# Side-chain replacements in an antibody Fv against actophorin

The target is actophorin from Entamoeba: MAGIQLADEVTSVYNDFKLSHKYRYIVFKMNDGMTEVVVEKTAEKNATYDDFLKDLPEKSARYAVYDLEYDTPEGLRQKIIFYLWTPEGCKIREKMLYSATKATIKQALVGLSAEIQATDAGELNLDEVIAKVKTISK

The starting Fv has a heavy chain (HC) and a light chain (LC), each numbered sequentially: VH: QVQLVQSGAEVKKPGASVKVSCKASGYTSTIYFMFWVRQAPGQGLEWMGYIYFNNGETKYNEKFKGKATMTSDTSASTAYMELSSLRSDDTAVYYCARNLFGEFYDEHYWGQGTTVTVSS VL: DIVMTQSPSTLSASVGDRVTITCKASQSISDDLAWYQQKPGKAPKLLISDASTLQSGVPSRFSGSGSGTEFTLTISSLQPDDFATYFCQQYESLPLTFGQGTKLEIK

Predicted starting complex, target first:
Amino acid sequence: MAGIQLADEVTSVYNDFKLSHKYRYIVFKMNDGMTEVVVEKTAEKNATYDDFLKDLPEKSARYAVYDLEYDTPEGLRQKIIFYLWTPEGCKIREKMLYSATKATIKQALVGLSAEIQATDAGELNLDEVIAKVKTISK
Amino acid sequence: QVQLVQSGAEVKKPGASVKVSCKASGYTSTIYFMFWVRQAPGQGLEWMGYIYFNNGETKYNEKFKGKATMTSDTSASTAYMELSSLRSDDTAVYYCARNLFGEFYDEHYWGQGTTVTVSS
Amino acid sequence: DIVMTQSPSTLSASVGDRVTITCKASQSISDDLAWYQQKPGKAPKLLISDASTLQSGVPSRFSGSGSGTEFTLTISSLQPDDFATYFCQQYESLPLTFGQGTKLEIK
Repeated sequence: MAGIQLADEVTSVYNDFKLSHKYRYIVFKMNDGMTEVVVEKTAEKNATYDDFLKDLPEKSARYAVYDLEYDTPEGLRQKIIFYLWTPEGCKIREKMLYSATKATIKQALVGLSAEIQATDAGELNLDEVIAKVKTISK
Repeated sequence: QVQLVQSGAEVKKPGASVKVSCKASGYTSTIYFMFWVRQAPGQGLEWMGYIYFNNGETKYNEKFKGKATMTSDTSASTAYMELSSLRSDDTAVYYCARNLFGEFYDEHYWGQGTTVTVSS
Repeated sequence: DIVMTQSPSTLSASVGDRVTITCKASQSISDDLAWYQQKPGKAPKLLISDASTLQSGVPSRFSGSGSGTEFTLTISSLQPDDFATYFCQQYESLPLTFGQGTKLEIK
């Protein structure tokens, strides 16, 4: 059964991210023809969450993974967070295709700790994401 | 070549249910949405919802939640819509459609319509 | 829900006439508007997408214009095959909504 495919680079770049800790985050998008998901951008480990937010367009959908570090009473935690970004300015077909393809990309990205679905910048607030991650990922 | 063929006309009594089918044939691609649209006699068109064929994900127009249930059988290339607790105002022609997003390069096929008549 | 309002509801015209059908959206839909033609007993046929993009196989006498909240469908020289009901449809947001239709009749 065919669906929107993943470019070969999606898995290879993600594995570098997960296993080699090479990047702070990866942004993925569908190509112009809406036939496959591709890597749009990788960010080095010195990138900030603010840098990440600037890479999420106001009028286009994206997937992303972020290597999230946060403190708990038991020490520092590091979690790989998957993002589905479908902003209000995004075309409805684009929102639908990204939503429908989410399971496919998540299945290929082994080792995700949590998922954030966001439609506006408020839902991406770092403190709120951390709070949500603590309740979802235990 | 490429066709959406719907099941035949149905006559039902109030309270009954009906299941309309929409078989896709001649397609070379399996990546698509299937939309359902109704048209009551002498009336305009109403979008009822869609199903994403590949994974069965659905989205309903709020007006038809609880009335319509959309499913798919990907091995048979067939989408279904079941209408429950039929009333006389459910009398309409029900269409399946491939694309309602105006996409120039995507397929813009409609089924022939299935007339459902509910008479008390 | 975005309400699509067409005018007129019925239009009488003769072969050769120039006709214009208007569609108004209750809020901006950018250019996410399609025009359909429907003949009795038949499914709708897409004529125009993205407000102004003519579909393959559609005669060039059909044209569309507009953006935001006001849109028009124009038939520059009406032919016998053009007598039908016309619908606009927005695809900016869910639920997808149609105008109530304009019936184009022979005068």

All structures and outcomes here are computed predictions, and none has been checked by experiment.

## HC F33A

Is the HC F33A mutant predicted to bind better than, worse than or the same as the starting design?

Result: Worse. HC Phe33, in CDR-H1, rests against Met96 and Leu97 on a target helix. Alanine probably leaves this hydrophobic surface uncovered, although the mutant cannot be placed on the target reliably enough to tell. The starting design remains the current lead.

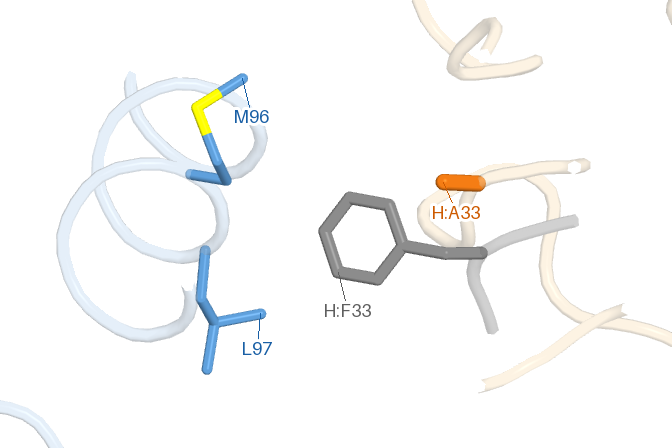
HC F33A is shown near target Met96 and Leu97, with the old side chain gray, the new one orange and the target's residues blue. Here and below, any dashes link polar atoms that lie close in one sampled model; the text follows the consensus of the predictions, so the two can differ.

## HC I31H/Y105D

What is the predicted consequence of HC I31H/Y105D for binding?

Result: Decline. In the current lead, HC Ile31 lies against target Gly3 and Ile4, and HC Tyr105 hydrogen-bonds to target Arg93. The mutant's binding geometry is uncertain. Histidine may be too polar for the first site, or aspartate too short for the second, but the two effects cannot be separated.

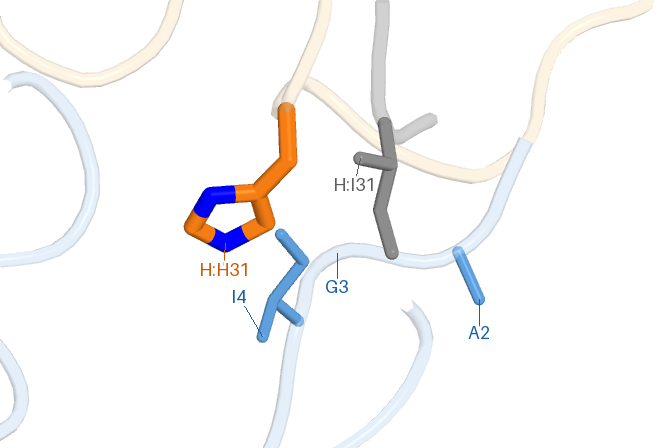
HC I31H is shown with target Ala2, Gly3 and Ile4.

## HC E103Y/LC D32I

Imagine a mutant that differs from the current lead only by HC E103Y/LC D32I. How would its predicted affinity compare?

Result: Lower predicted affinity. HC Glu103 forms a salt bridge with target Arg93, as LC Asp32 does with target Lys91. The mutant has no dependable pose, but its neutral side chains cannot make either bridge. Lost charge pairing is a plausible cause, though neither replacement can be blamed individually.

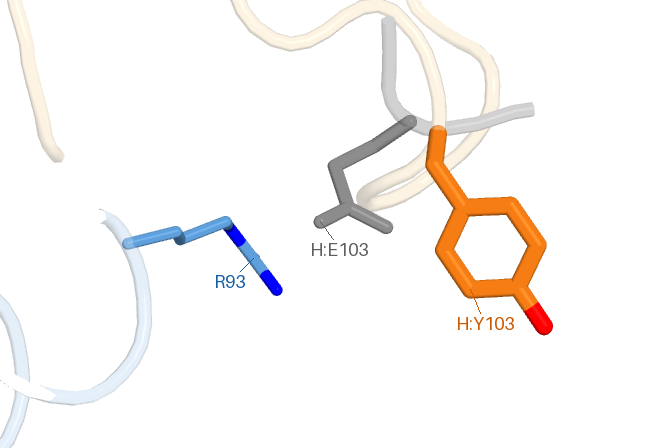
HC E103Y appears beside target Arg93, with the mutant laid onto the earlier design's pose.

## HC F33I/F101Y

Should HC F33I/F101Y be expected to bind better than, worse than or the same as the current lead?

Result: Worse. HC Phe33 covers target Met96 and Leu97, while HC Phe101, in CDR-H3, meets target Ile92, Arg93 and Met96. Isoleucine removes a flat ring from the first position, and tyrosine adds a polar hydroxyl at the second. Either could spoil the fit to the helix, and the mutant's placement is too uncertain to show its contacts.

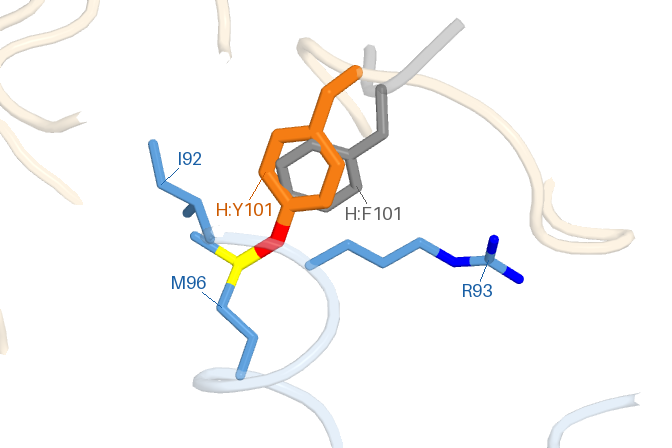
HC F101Y is shown with target Ile92, Arg93 and Met96.

## HC F33Y

Which verdict describes the modelled effect of HC F33Y on binding?

Result: Decline. This replacement only adds a hydroxyl to the ring that contacts target Met96 and Leu97, yet no trustworthy bound arrangement emerges. The hydroxyl may lack room or a hydrogen-bond partner among these nonpolar side chains. The starting design is still the current lead.

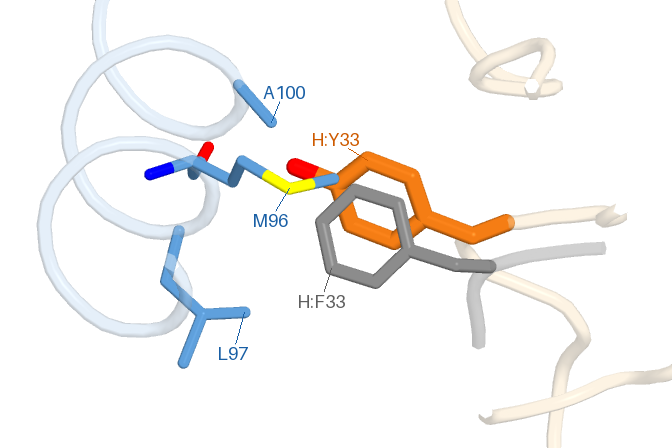
HC F33Y is shown with target Met96, Leu97 and Ala100.

## HC N54Y

Suppose the only change to the current lead is HC N54Y. How would the computed affinity compare?

Result: Higher computed affinity. HC Asn54, in CDR-H2, hydrogen-bonds to the backbone of target Ala2. Tyrosine instead lies against target Ala2 and Gly3. A broad ring probably suits this loop because such small residues leave the backbone accessible. Elsewhere, LC Asp32 loses its close packing with target Lys91. HC N54Y is carried forward in the current lead.

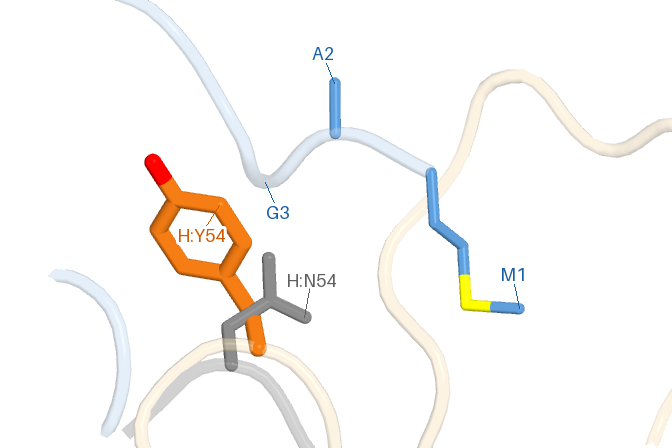
HC N54Y is shown with target Met1, Ala2 and Gly3.

## HC Y52M/LC L94M

Is predicted binding better, worse or the same when HC Y52M/LC L94M is added to the current lead?

Result: Worse. HC Tyr52 sits against target Ala100, whereas methionine there only grazes target Leu97 and Ala100. LC Met94 keeps the leucine's contact with target Ile92 and also reaches target Met96, but HC Phe35 loses its own contact with that methionine. The flexible new side chains may rearrange the packing without tightening it. Neither is kept.

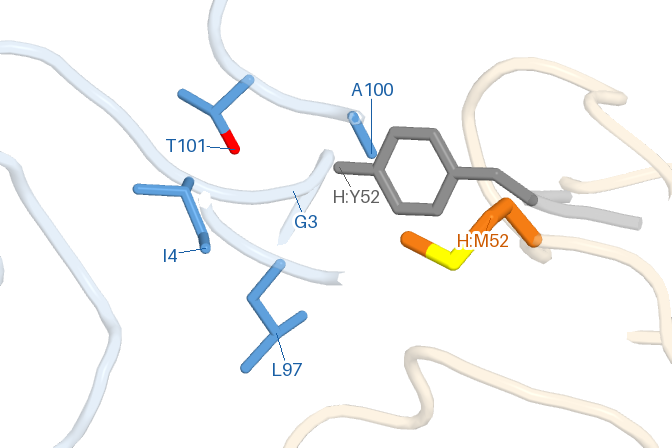
HC Y52M is shown with target Gly3, Ile4, Leu97, Ala100 and Thr101.

## HC F35R/Y54T

In a word or two, what does HC F35R/Y54T do to predicted binding?

Result: Steep decline. In the current lead, HC Phe35 touches target Met96, and HC Tyr54 covers target Ala2 and Gly3. The mutant cannot be positioned with confidence. Arginine would bring a charge to a hydrophobic contact, and threonine offers much less surface than tyrosine, so both may contribute.

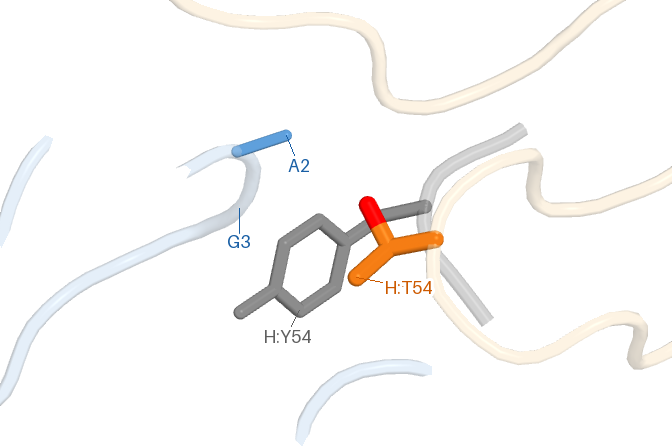
HC Y54T is shown with target Ala2 and Gly3.

## HC E103D/F104P

Picture the current lead with HC E103D/F104P. How would its expected affinity compare?

Result: Comparable, with predicted affinity roughly unchanged. In the current lead, HC Glu103 only brushes target Lys91 and Arg93. Aspartate settles against that arginine and forms a salt bridge, while neither phenylalanine nor proline at HC position 104 makes a steady target contact. The contacts do not explain why the added bridge brings no net gain, and the pair is not carried forward.

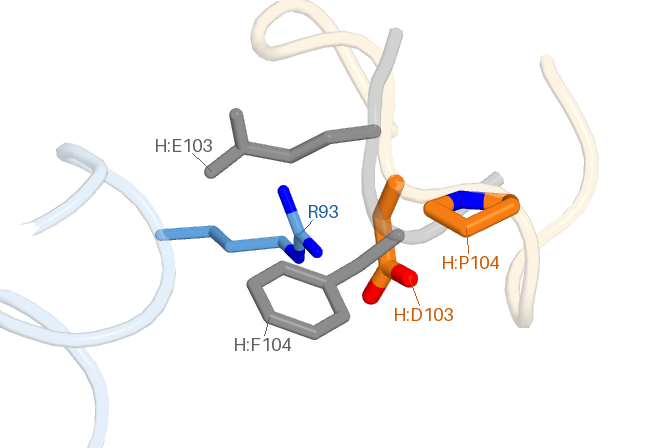
HC E103D/F104P appears near target Arg93, with the old binder laid onto the new pose.

## HC F33W

Does the HC F33W mutant come out better than, worse than or the same as the current lead in modelled binding?

Result: Worse. Tryptophan keeps the phenylalanine's contacts with target Met96 and Leu97 and extends to target Arg93, but HC Phe35 no longer meets target Met96. The larger ring may crowd its neighbor. Together with the alanine and tyrosine mutants, this suggests a site suited to a nonpolar ring of phenylalanine's size.

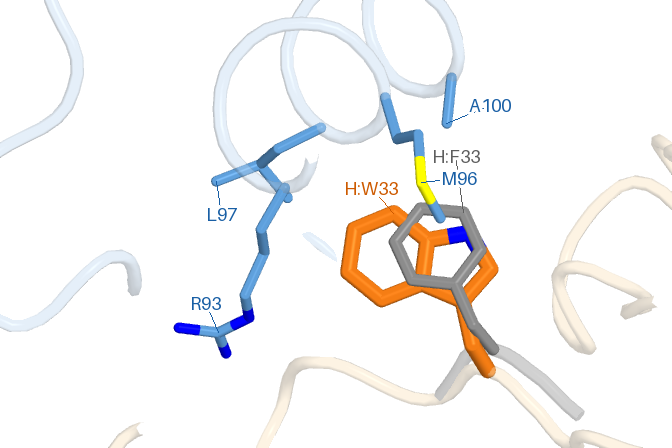
HC F33W is shown with target Arg93, Met96, Leu97 and Ala100.

## HC E57D

What effect is HC E57D expected to have on binding?

Result: Negligible. HC Glu57 makes only glancing contact with target Ser99 and Ala100, and aspartate skims Ala100 alone. Shortening a loosely engaged side chain while keeping its charge probably disturbs little. The current lead retains glutamate.

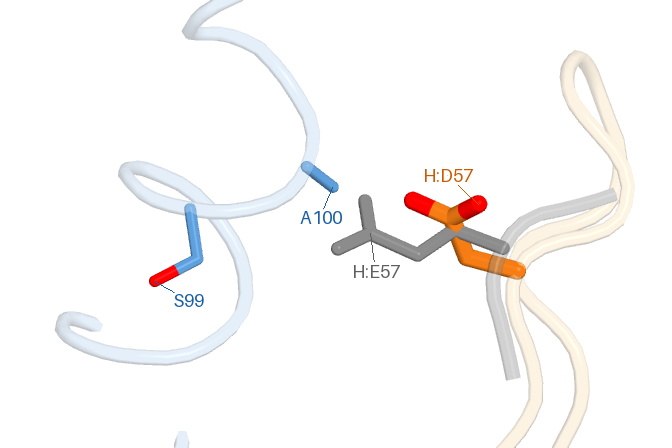
HC E57D is shown with target Ser99 and Ala100.

## HC F101V

Imagine that HC F101V alone separates a mutant from the current lead. How would its predicted affinity compare?

Result: Much higher predicted affinity. Valine contacts target Ile92, Arg93 and Met96, just as phenylalanine does, so the contacts alone do not explain the gain. A compact, branched hydrophobic side chain may fit against this helix with less strain than a ring. HC F101V joins HC N54Y in the current lead.

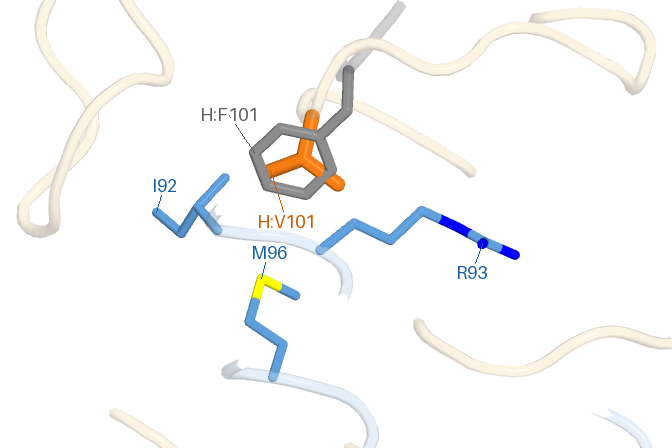
HC F101V is shown with target Ile92, Arg93 and Met96.

## HC Y52L

Is HC Y52L predicted to leave binding better than, worse than or the same as in the current lead?

Result: Far worse. In this lead, HC Tyr52 both touches target Ala100 and hydrogen-bonds to the backbone of target Ile4. Leucine keeps the nonpolar contact but has no hydroxyl for the bond. HC Asn55 also loses its hydrogen bond to the backbone of target Ala100. These losses may be costly when nothing compensates for them, and the current lead is unchanged.

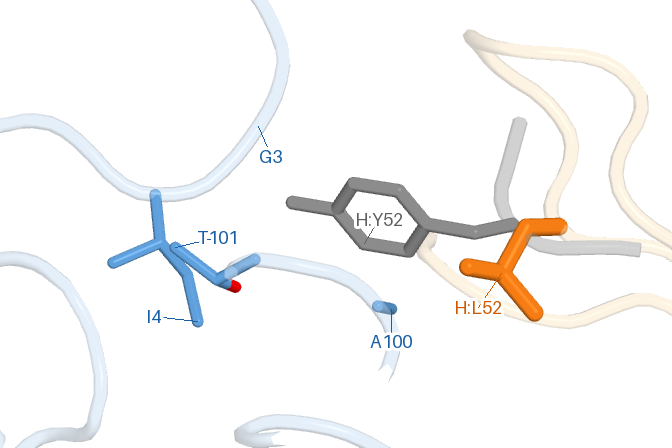
HC Y52L is shown with target Gly3, Ile4, Ala100 and Thr101.

## HC Y52L/LC E92K

Which verdict sums up the computed binding consequence of adding HC Y52L/LC E92K to the current lead?

Result: Improvement. HC Leu52 again keeps contact with target Ala100 and gives up the bond to target Ile4. LC Glu92 only brushes target Ile92, while lysine lightly touches both Ile92 and Glu88 of the target. Elsewhere, HC Tyr54 gains a hydrogen bond to the target's Ile4 backbone, and HC Ile31 settles against target Gly3 and Ile4. HC Tyr32 loses its contacts with target Ile4 and Leu97 and its bond to the backbone of target Met34.

Since HC Y52L alone fares far worse, LC E92K makes the difference in this setting, although it is not tried by itself. A positive charge near target Glu88 may help, and HC Tyr54 may make up for the missing backbone bond. The lysine's faint contacts do not fully explain the reversal. Both replacements are kept.

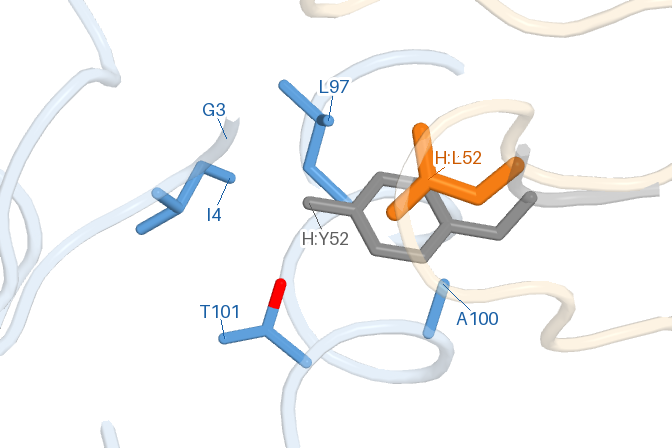
HC Y52L is shown in the double mutant with target Gly3, Ile4, Leu97, Ala100 and Thr101.

## HC Y52L/N54Y/F101V with LC E92K

The best design overall combines these replacements and is predicted to bind far better than the start, with a confidently modelled interface.

Its sequence is: VH: QVQLVQSGAEVKKPGASVKVSCKASGYTSTIYFMFWVRQAPGQGLEWMGYILFYNGETKYNEKFKGKATMTSDTSASTAYMELSSLRSDDTAVYYCARNLVGEFYDEHYWGQGTTVTVSS VL: DIVMTQSPSTLSASVGDRVTITCKASQSISDDLAWYQQKPGKAPKLLISDASTLQSGVPSRFSGSGSGTEFTLTISSLQPDDFATYFCQQYKSLPLTFGQGTKLEIK

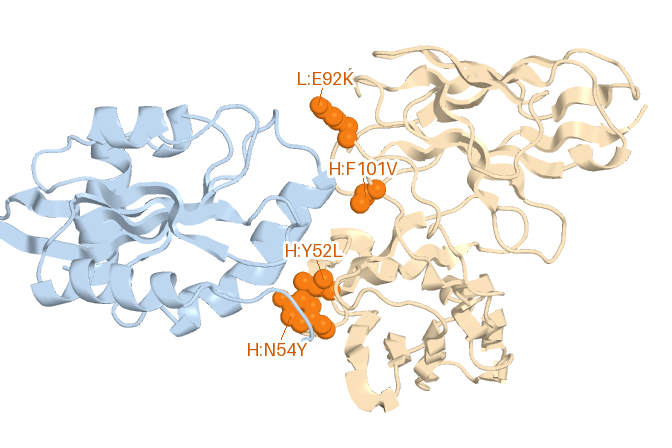
The whole final complex is shown with the target pale blue, the binder pale orange and the side chains that differ from the start as orange spheres.

## What actophorin wants from a binder

The predictions favor a closely fitted hydrophobic surface over the target's helical Ile92, Met96, Leu97 and Ala100. HC Phe33, Phe35, Tyr50 and Val101 gather around target Met96, while LC Tyr91 and Leu94 meet target Ile92. Size preferences depend on the position: phenylalanine fares best of the residues tried at HC 33, but the smaller valine is strongly favored at HC 101.

At the target's N-terminal loop, the predictions favor tyrosine at HC 54, which offers both a ring and a hydrogen bond, alongside nonpolar HC Ile31. The best design also keeps HC Asn55 bonded to the backbone of target Ala100 and acidic LC Asp32 paired with target Lys91. Leucine at HC 52 is favored only together with lysine at LC 92.

The predictions argue against shrinking, enlarging or adding a hydroxyl to HC Phe33, and against making HC Y52L alone. More tentatively, since the evidence comes from double mutants, they disfavor placing a charge at HC 35 beside target Met96, or removing both acidic side chains at HC 103 and LC 32, which face target Arg93 and Lys91.